Our target was a sigma 54 modulation/S30EA-like ribosomal protein from Actinophytocola: MTQVTTDQVPSVQVQTGSGVDPGAIDHALVQLRAVCAGHQVESVRARLTRTATPGGPSTVTGDATAVVRGRSVRVGGTGHCPRASIDQLCDRLAARLQALATPNRGSVTESTKARITRYSM

We started from this nanobody, numbered sequentially like the target: QVQLVESGGGLVQAGASLRLSCAASGSTFDVRRTVMGWYRQAPGKQRELVAAIYFGDGETNYADSVKGRFTISRDRAKNMVYLQMNSLKPEDTAVYYCNFFSARYSGSSQSWGQGTQVTVSS

Predicted complex (target, then binder):
Amino acid sequence: MTQVTTDQVPSVQVQTGSGVDPGAIDHALVQLRAVCAGHQVESVRARLTRTATPGGPSTVTGDATAVVRGRSVRVGGTGHCPRASIDQLCDRLAARLQALATPNRGSVTESTKARITRYSM
Amino acid sequence: QVQLVESGGGLVQAGASLRLSCAASGSTFDVRRTVMGWYRQAPGKQRELVAAIYFGDGETNYADSVKGRFTISRDRAKNMVYLQMNSLKPEDTAVYYCNFFSARYSGSSQSWGQGTQVTVSS
Repeated sequence: MTQVTTDQVPSVQVQTGSGVDPGAIDHALVQLRAVCAGHQVESVRARLTRTATPGGPSTVTGDATAVVRGRSVRVGGTGHCPRASIDQLCDRLAARLQALATPNRGSVTESTKARITRYSM
Repeated sequence: QVQLVESGGGLVQAGASLRLSCAASGSTFDVRRTVMGWYRQAPGKQRELVAAIYFGDGETNYADSVKGRFTISRDRAKNMVYLQMNSLKPEDTAVYYCNFFSARYSGSSQSWGQGTQVTVSS
């Protein structure tokens, strides 16, 4: 057991809906943690859902909200499978976090760190 | 571009051990945002995470199905990652892929190896 509820890592939570294999959660947790490194992220909440359209293949949609120094950043990604959706979402989150990487403002949440949390149920 | 070279797969009997190796080479070395890992894909199944190791702090993550049997480690000097697989089961049979992820604000953050087959017979 680690003390990851302290200021050591950001809080990363991933949920899967119907049609998305819970096995995708580990990939999402790993990638989201790597994306947030060095950006003073307090938390990330992500949800993966699979939807089908009439006459077409199903699509996995990922939606994530990151809290960075009190500011919410929301990104999405899509793909034919959960991994592809997470990969696109992570590329977009990385770009958004980099765009916010201006000289650090005085920190009110520097002590905030995250626990990697797996939600399959 | 990061290139991944994998090795160490093969055919073994249940209960045996194997060690997979992966070397990453190329231009990306921001260790704070780099994670390498192993994924596997059995026929008819989705590719799934097996183990990952963060280069920034050395923390690891394992799929529940392999905890206590598999160990991921790295050679910090060479950007090499190893997967020691002990007490192998037929359910571990899959193509194992090395993955390199380094978050960037532009371009692709992912690289994958070509895969190495691990077959565990009962």

The site was mostly helical. On one side, target V30, A34 and V35 formed a nonpolar patch under binder V35, Y54 and F101. On the other, acidic target D87 and D91 met the CDR3 loop. Every structure and binding effect here was computed, not measured.

The first candidate carried R33→N and Y54→R. Binder R33 had hydrogen-bonded to target H39 and the A37 backbone, while Y54 lay against target V30, R33 and A34. After these mutations, the nanobody was predicted to bind far more loosely than the baseline, our best design so far. No reliable pose emerged. Asparagine may have been too short, and the new arginine may have repelled target R33.

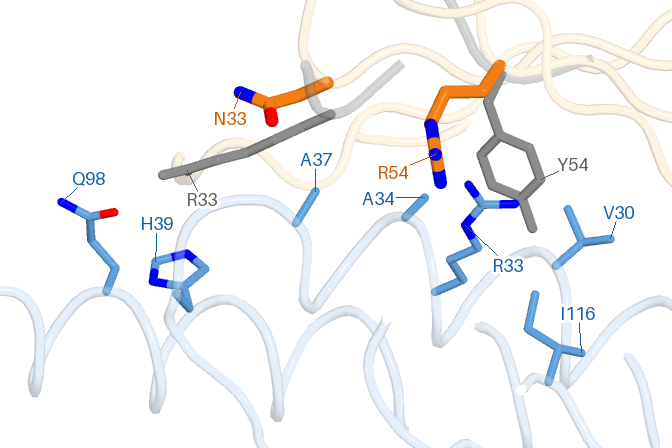
R33→N and Y54→R on the earlier pose near target V30, R33 and H39, with old side chains gray, new ones orange and target residues blue. These views use one predicted model apiece and draw its polar contacts as dashes; some don't hold up in repeat predictions, and the text doesn't count them.

Next came Y54→L and S109→V. The original hydroxyls had bonded to the target's V30 backbone and D91, respectively. Under this pair, computed affinity fell sharply. The model could not place the binder with confidence, perhaps because aliphatic side chains supplied neither the ring nor those hydrogen bonds.

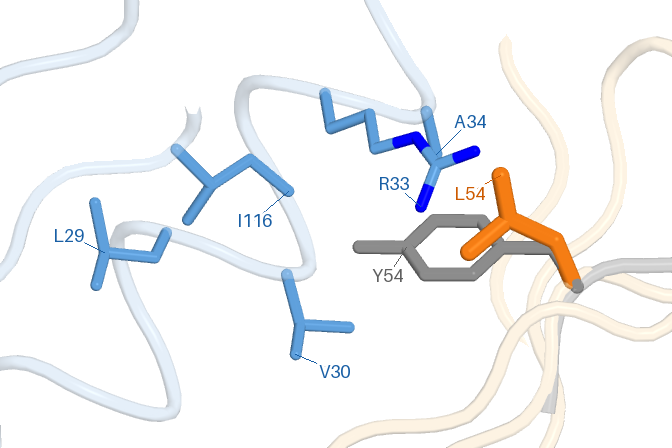
Y54→L on the earlier pose, beside target V30, R33 and A34.

In CDR1, R32→A and V35→L changed an arginine that grazed target A37 and a valine resting on target V30 and A34. Carrying both, the modelled complex appeared far less stable than the baseline. Its geometry was uncertain. Leucine may have fitted poorly, or the arginine may have mattered more than its light contact suggested.

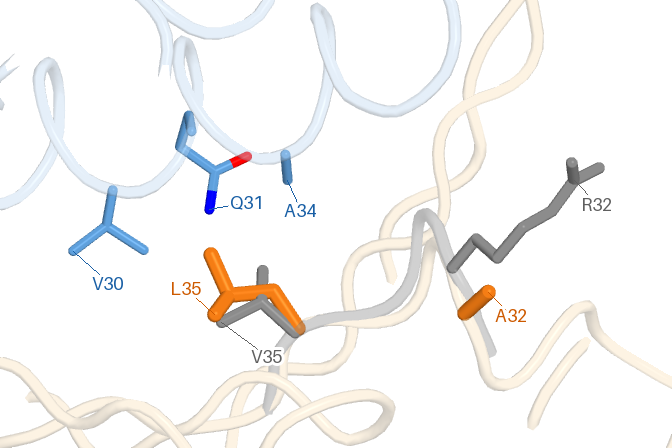
R32→A and V35→L on the earlier pose, with target V30, Q31 and A34.

In CDR3, R104→A came with S109→W. R104 had brushed target D91, A94 and A95, and S109 had hydrogen-bonded to that aspartate. Next to the baseline, this candidate was predicted to bind far worse. It had no dependable pose. Removing positive charge near an acid, or crowding a small polar site, could have been responsible.

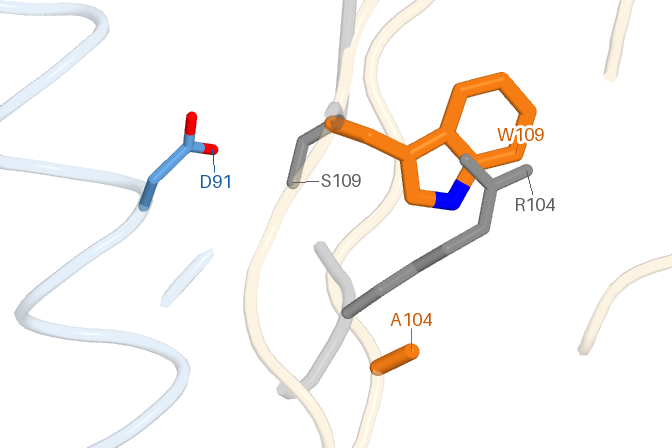
R104→A and S109→W on the earlier pose, near target D91.

Still on the starting design, Y105→G and S108→T replaced a ring lying against target Q98 and a serine just reaching target D91. Relative to the baseline, the pair seemed to favor complex formation in the model, and both were kept. The pose shifted: T108 hydrogen-bonded to target D91 through backbone and side chain, binder S106 gained a backbone bond with target A95, and binder L49 reached target V30. Glycine may have let the loop settle, though neither mutation was tested alone.

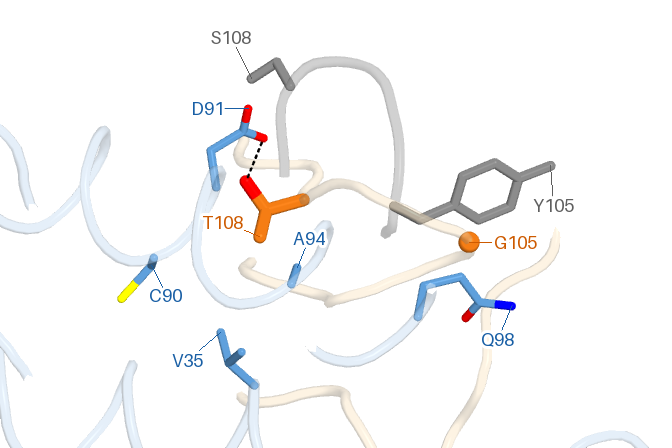
Y105→G and S108→T near target D91, A94 and Q98, with the old binder laid onto the new pose.

We then had R32→S and Y54→W. R32 now rested on target A37, while Y54 still covered target V30, R33 and A34. After the change, predicted binding was far looser. No trustworthy pose remained. The indole may have been too bulky, or the arginine may have been missed.

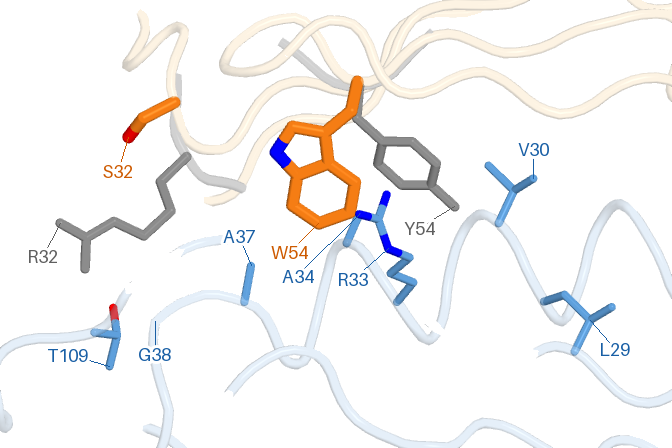
R32→S and Y54→W on the earlier pose, near target V30, R33 and A37.

G56→S was paired with Q110→H. G56 had no lasting contact, whereas Q110 hydrogen-bonded to target Q31 and D87. Under these mutations, expected affinity went down. In a shifted pose, S56 stayed clear of the target and H110 leaned on target D87 without either bond. Histidine probably could not reproduce glutamine's polar bridge.

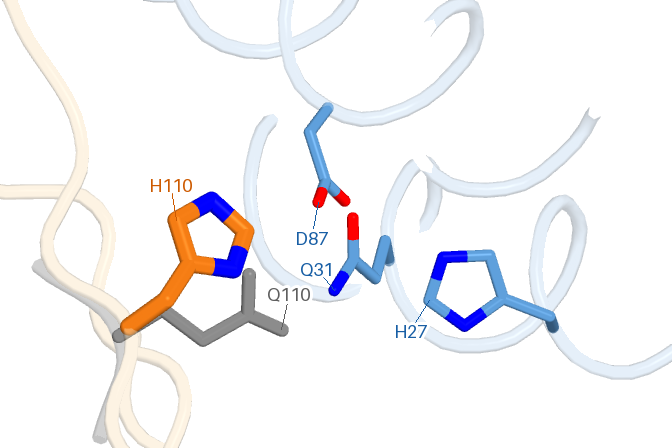
Q110→H beside target H27, Q31 and D87.

F101→I and A103→L followed. F101 had covered target Q31, A34 and V35, and A103 had sat against that same valine. Carrying them, the complex was computed to be much less stable than the baseline. No clear arrangement emerged, suggesting that this patch needed the flat ring, the small neighbor, or both.

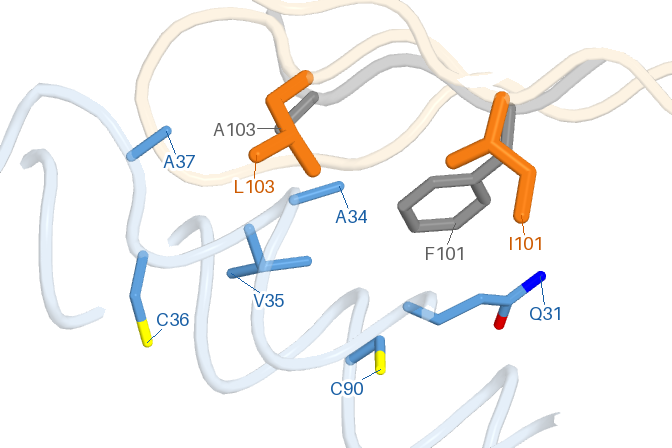
F101→I and A103→L on the earlier pose, against target Q31, A34 and V35.

Another candidate combined R104→S and T108→S. R104 had no persistent contact by then, while T108 held target D91. Next to the baseline, it bound far worse in the prediction, with no convincing pose. Threonine's methyl may have steadied the loop, or arginine may have attracted the target's acids from a distance.

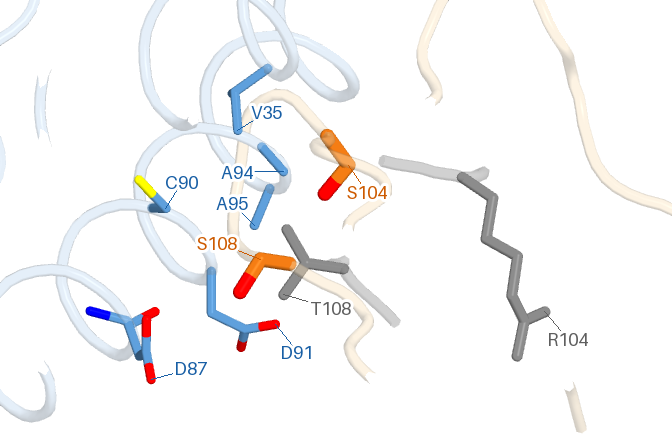
R104→S and T108→S on the earlier pose, near target D87, D91 and A94.

Y54→V and S106→Y changed the ring over target V30, R33 and A34 and the serine nestled against target A95 and Q98. Relative to the baseline, they were predicted to strongly disfavor complex formation. The binder's placement was unresolved. Valine probably covered less surface, and tyrosine may have crowded the loop's close approach.

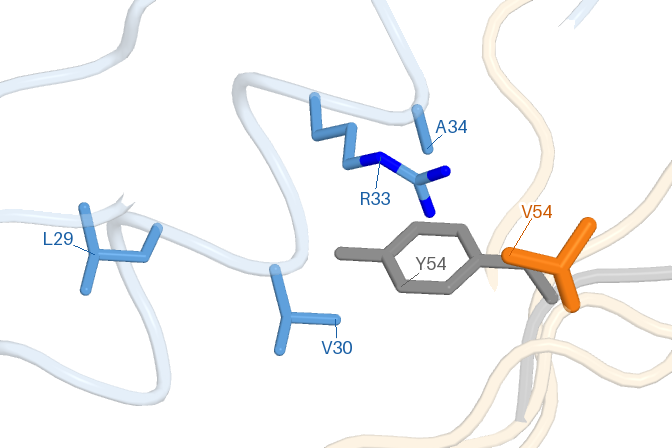
Y54→V on the earlier pose, beside target V30, R33 and A34.

Then came R33→S and G56→P. Binder R33 had touched target A37 and bonded to target H39, while G56 had no steady partner. After these mutations, modelled binding loosened greatly, leaving no credible pose. Serine presumably lacked the reach, and proline may have distorted CDR2.

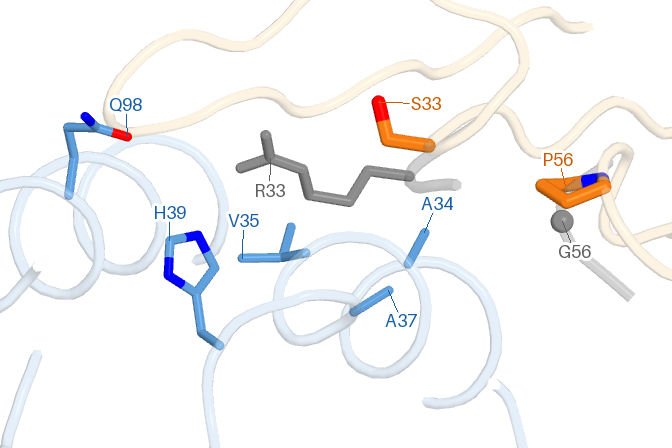
R33→S and G56→P on the earlier pose, with target A37 and H39.

Y54→F and E59→S both lay in CDR2. Besides its ring contacts, Y54 had bonded to the target's V30 backbone, and E59 had leaned on target R33. Under this pair, predicted affinity went up, and the candidate became the baseline. F54 lost the hydrogen bond but still covered target V30, R33 and A34, while S59 hydrogen-bonded to target R33. The ring thus seemed to matter more than its hydroxyl, though either mutation could have supplied the gain.

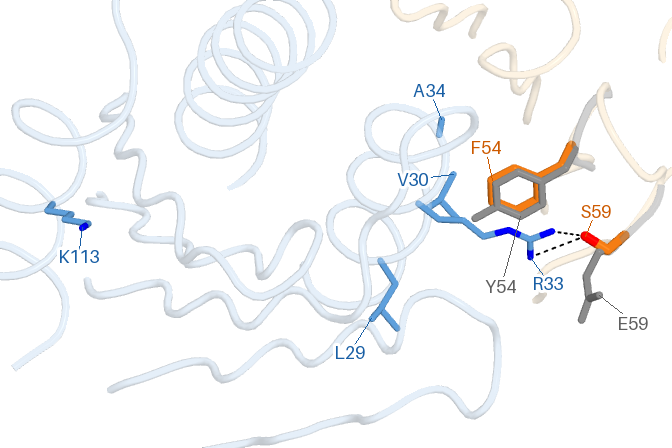
Y54→F and E59→S around target V30, R33 and A34.

G105→Y and G107→V replaced glycines that skimmed target A94 and, respectively, Q98 and D91. Carrying these, the modelled complex appeared less stable than the baseline. Y105 made only glancing contact and V107 nothing lasting, while binder S106 and T108 lost their backbone bonds to target A95 and D91. The loop's fit probably depended on at least one glycine.

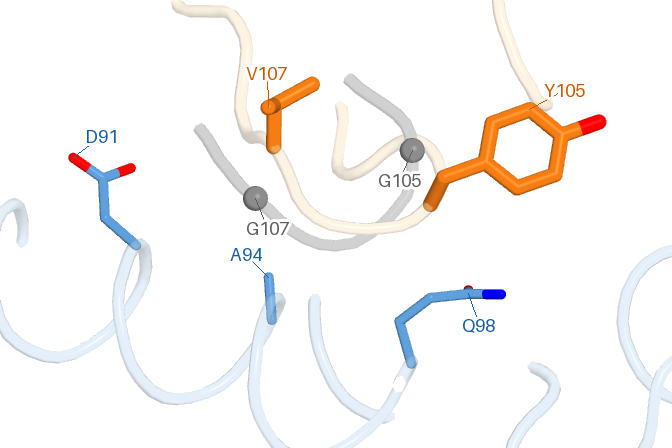
G105→Y and G107→V near target D91, A94 and Q98.

R32→V was joined by D57→N. R32 had lain against target G38, and D57 had formed a salt bridge with target R33. Next to the baseline, this candidate was expected to bind far worse. Neither new residue held a contact, and the pose moved, pulling binder L49 off target H27 and V30. Losing the salt bridge plausibly contributed.

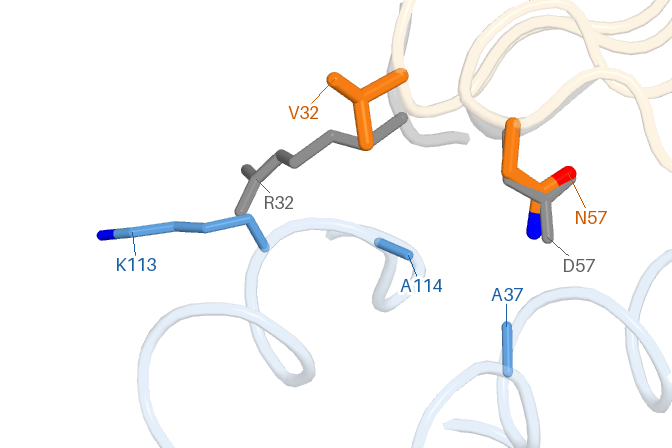
R32→V and D57→N with target A37, K113 and A114, the old binder laid onto the new pose.

R32→E and F54→Y reversed the charge beside target G38 and restored the hydroxyl on the ring over target V30, R33 and A34. Relative to the baseline, they strongly disfavored the computed complex. No pose could be trusted. Tyrosine had been tolerated earlier, albeit alongside binder E59, so the charge reversal was the likelier cause.

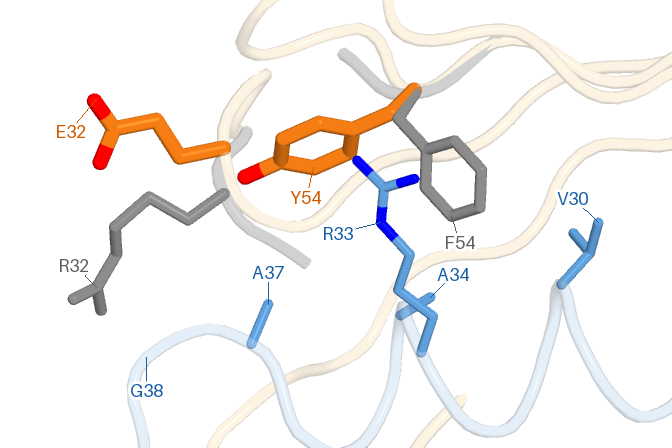
R32→E and F54→Y on the earlier pose, near target V30, R33 and G38.

V35→Y came with Q110→R. Binder V35 had rested on target V30 and A34, and Q110 had bridged target Q31 and D87. After these mutations, the nanobody was predicted to bind tighter, and both were kept. Y35 retained the valine's contacts and added packing and a hydrogen bond with target Q31. R110 still bonded to Q31 and formed salt bridges with target D87 and D91. Together, fuller coverage and complementary charge apparently outweighed the backbone bonds lost by binder S106 and T108.

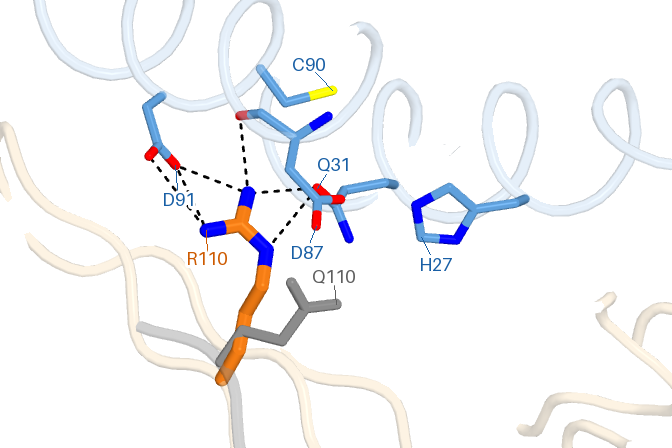
Q110→R among target Q31, D87 and D91.

That candidate was the best overall, predicted to bind far better than the start. It carried V35→Y, Y54→F, E59→S, Y105→G, S108→T and Q110→R: QVQLVESGGGLVQAGASLRLSCAASGSTFDVRRTYMGWYRQAPGKQRELVAAIFFGDGSTNYADSVKGRFTISRDRAKNMVYLQMNSLKPEDTAVYYCNFFSARGSGTSRSWGQGTQVTVSS

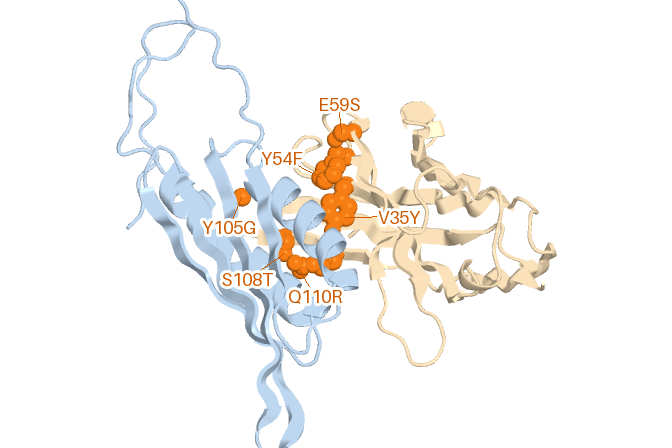
The final complex, with the target pale blue, the binder pale orange and side chains differing from the start as orange spheres.

So what did this target want? Over its V30 to V35 stretch, the predictions favored aromatic binder residues, Y35, F54 and F101, beside a small A103. They favored complementary polar groups around that patch: binder D57 and S59 for target R33, binder R33 for target H39, and binder T108 and R110 for the acidic surface at target D87 and D91. They also preferred small residues at binder positions 105 to 107.

The predictions disfavored aliphatic, charged or oversized replacements at binder 54, nonpolar bulk at 109, histidine at 110, neutralizing D57, and removing the binder's arginines at 32, 33 or 104, although contacts explained little for 32 and 104. Because the mutations came in pairs, each preference at a single position remained an inference.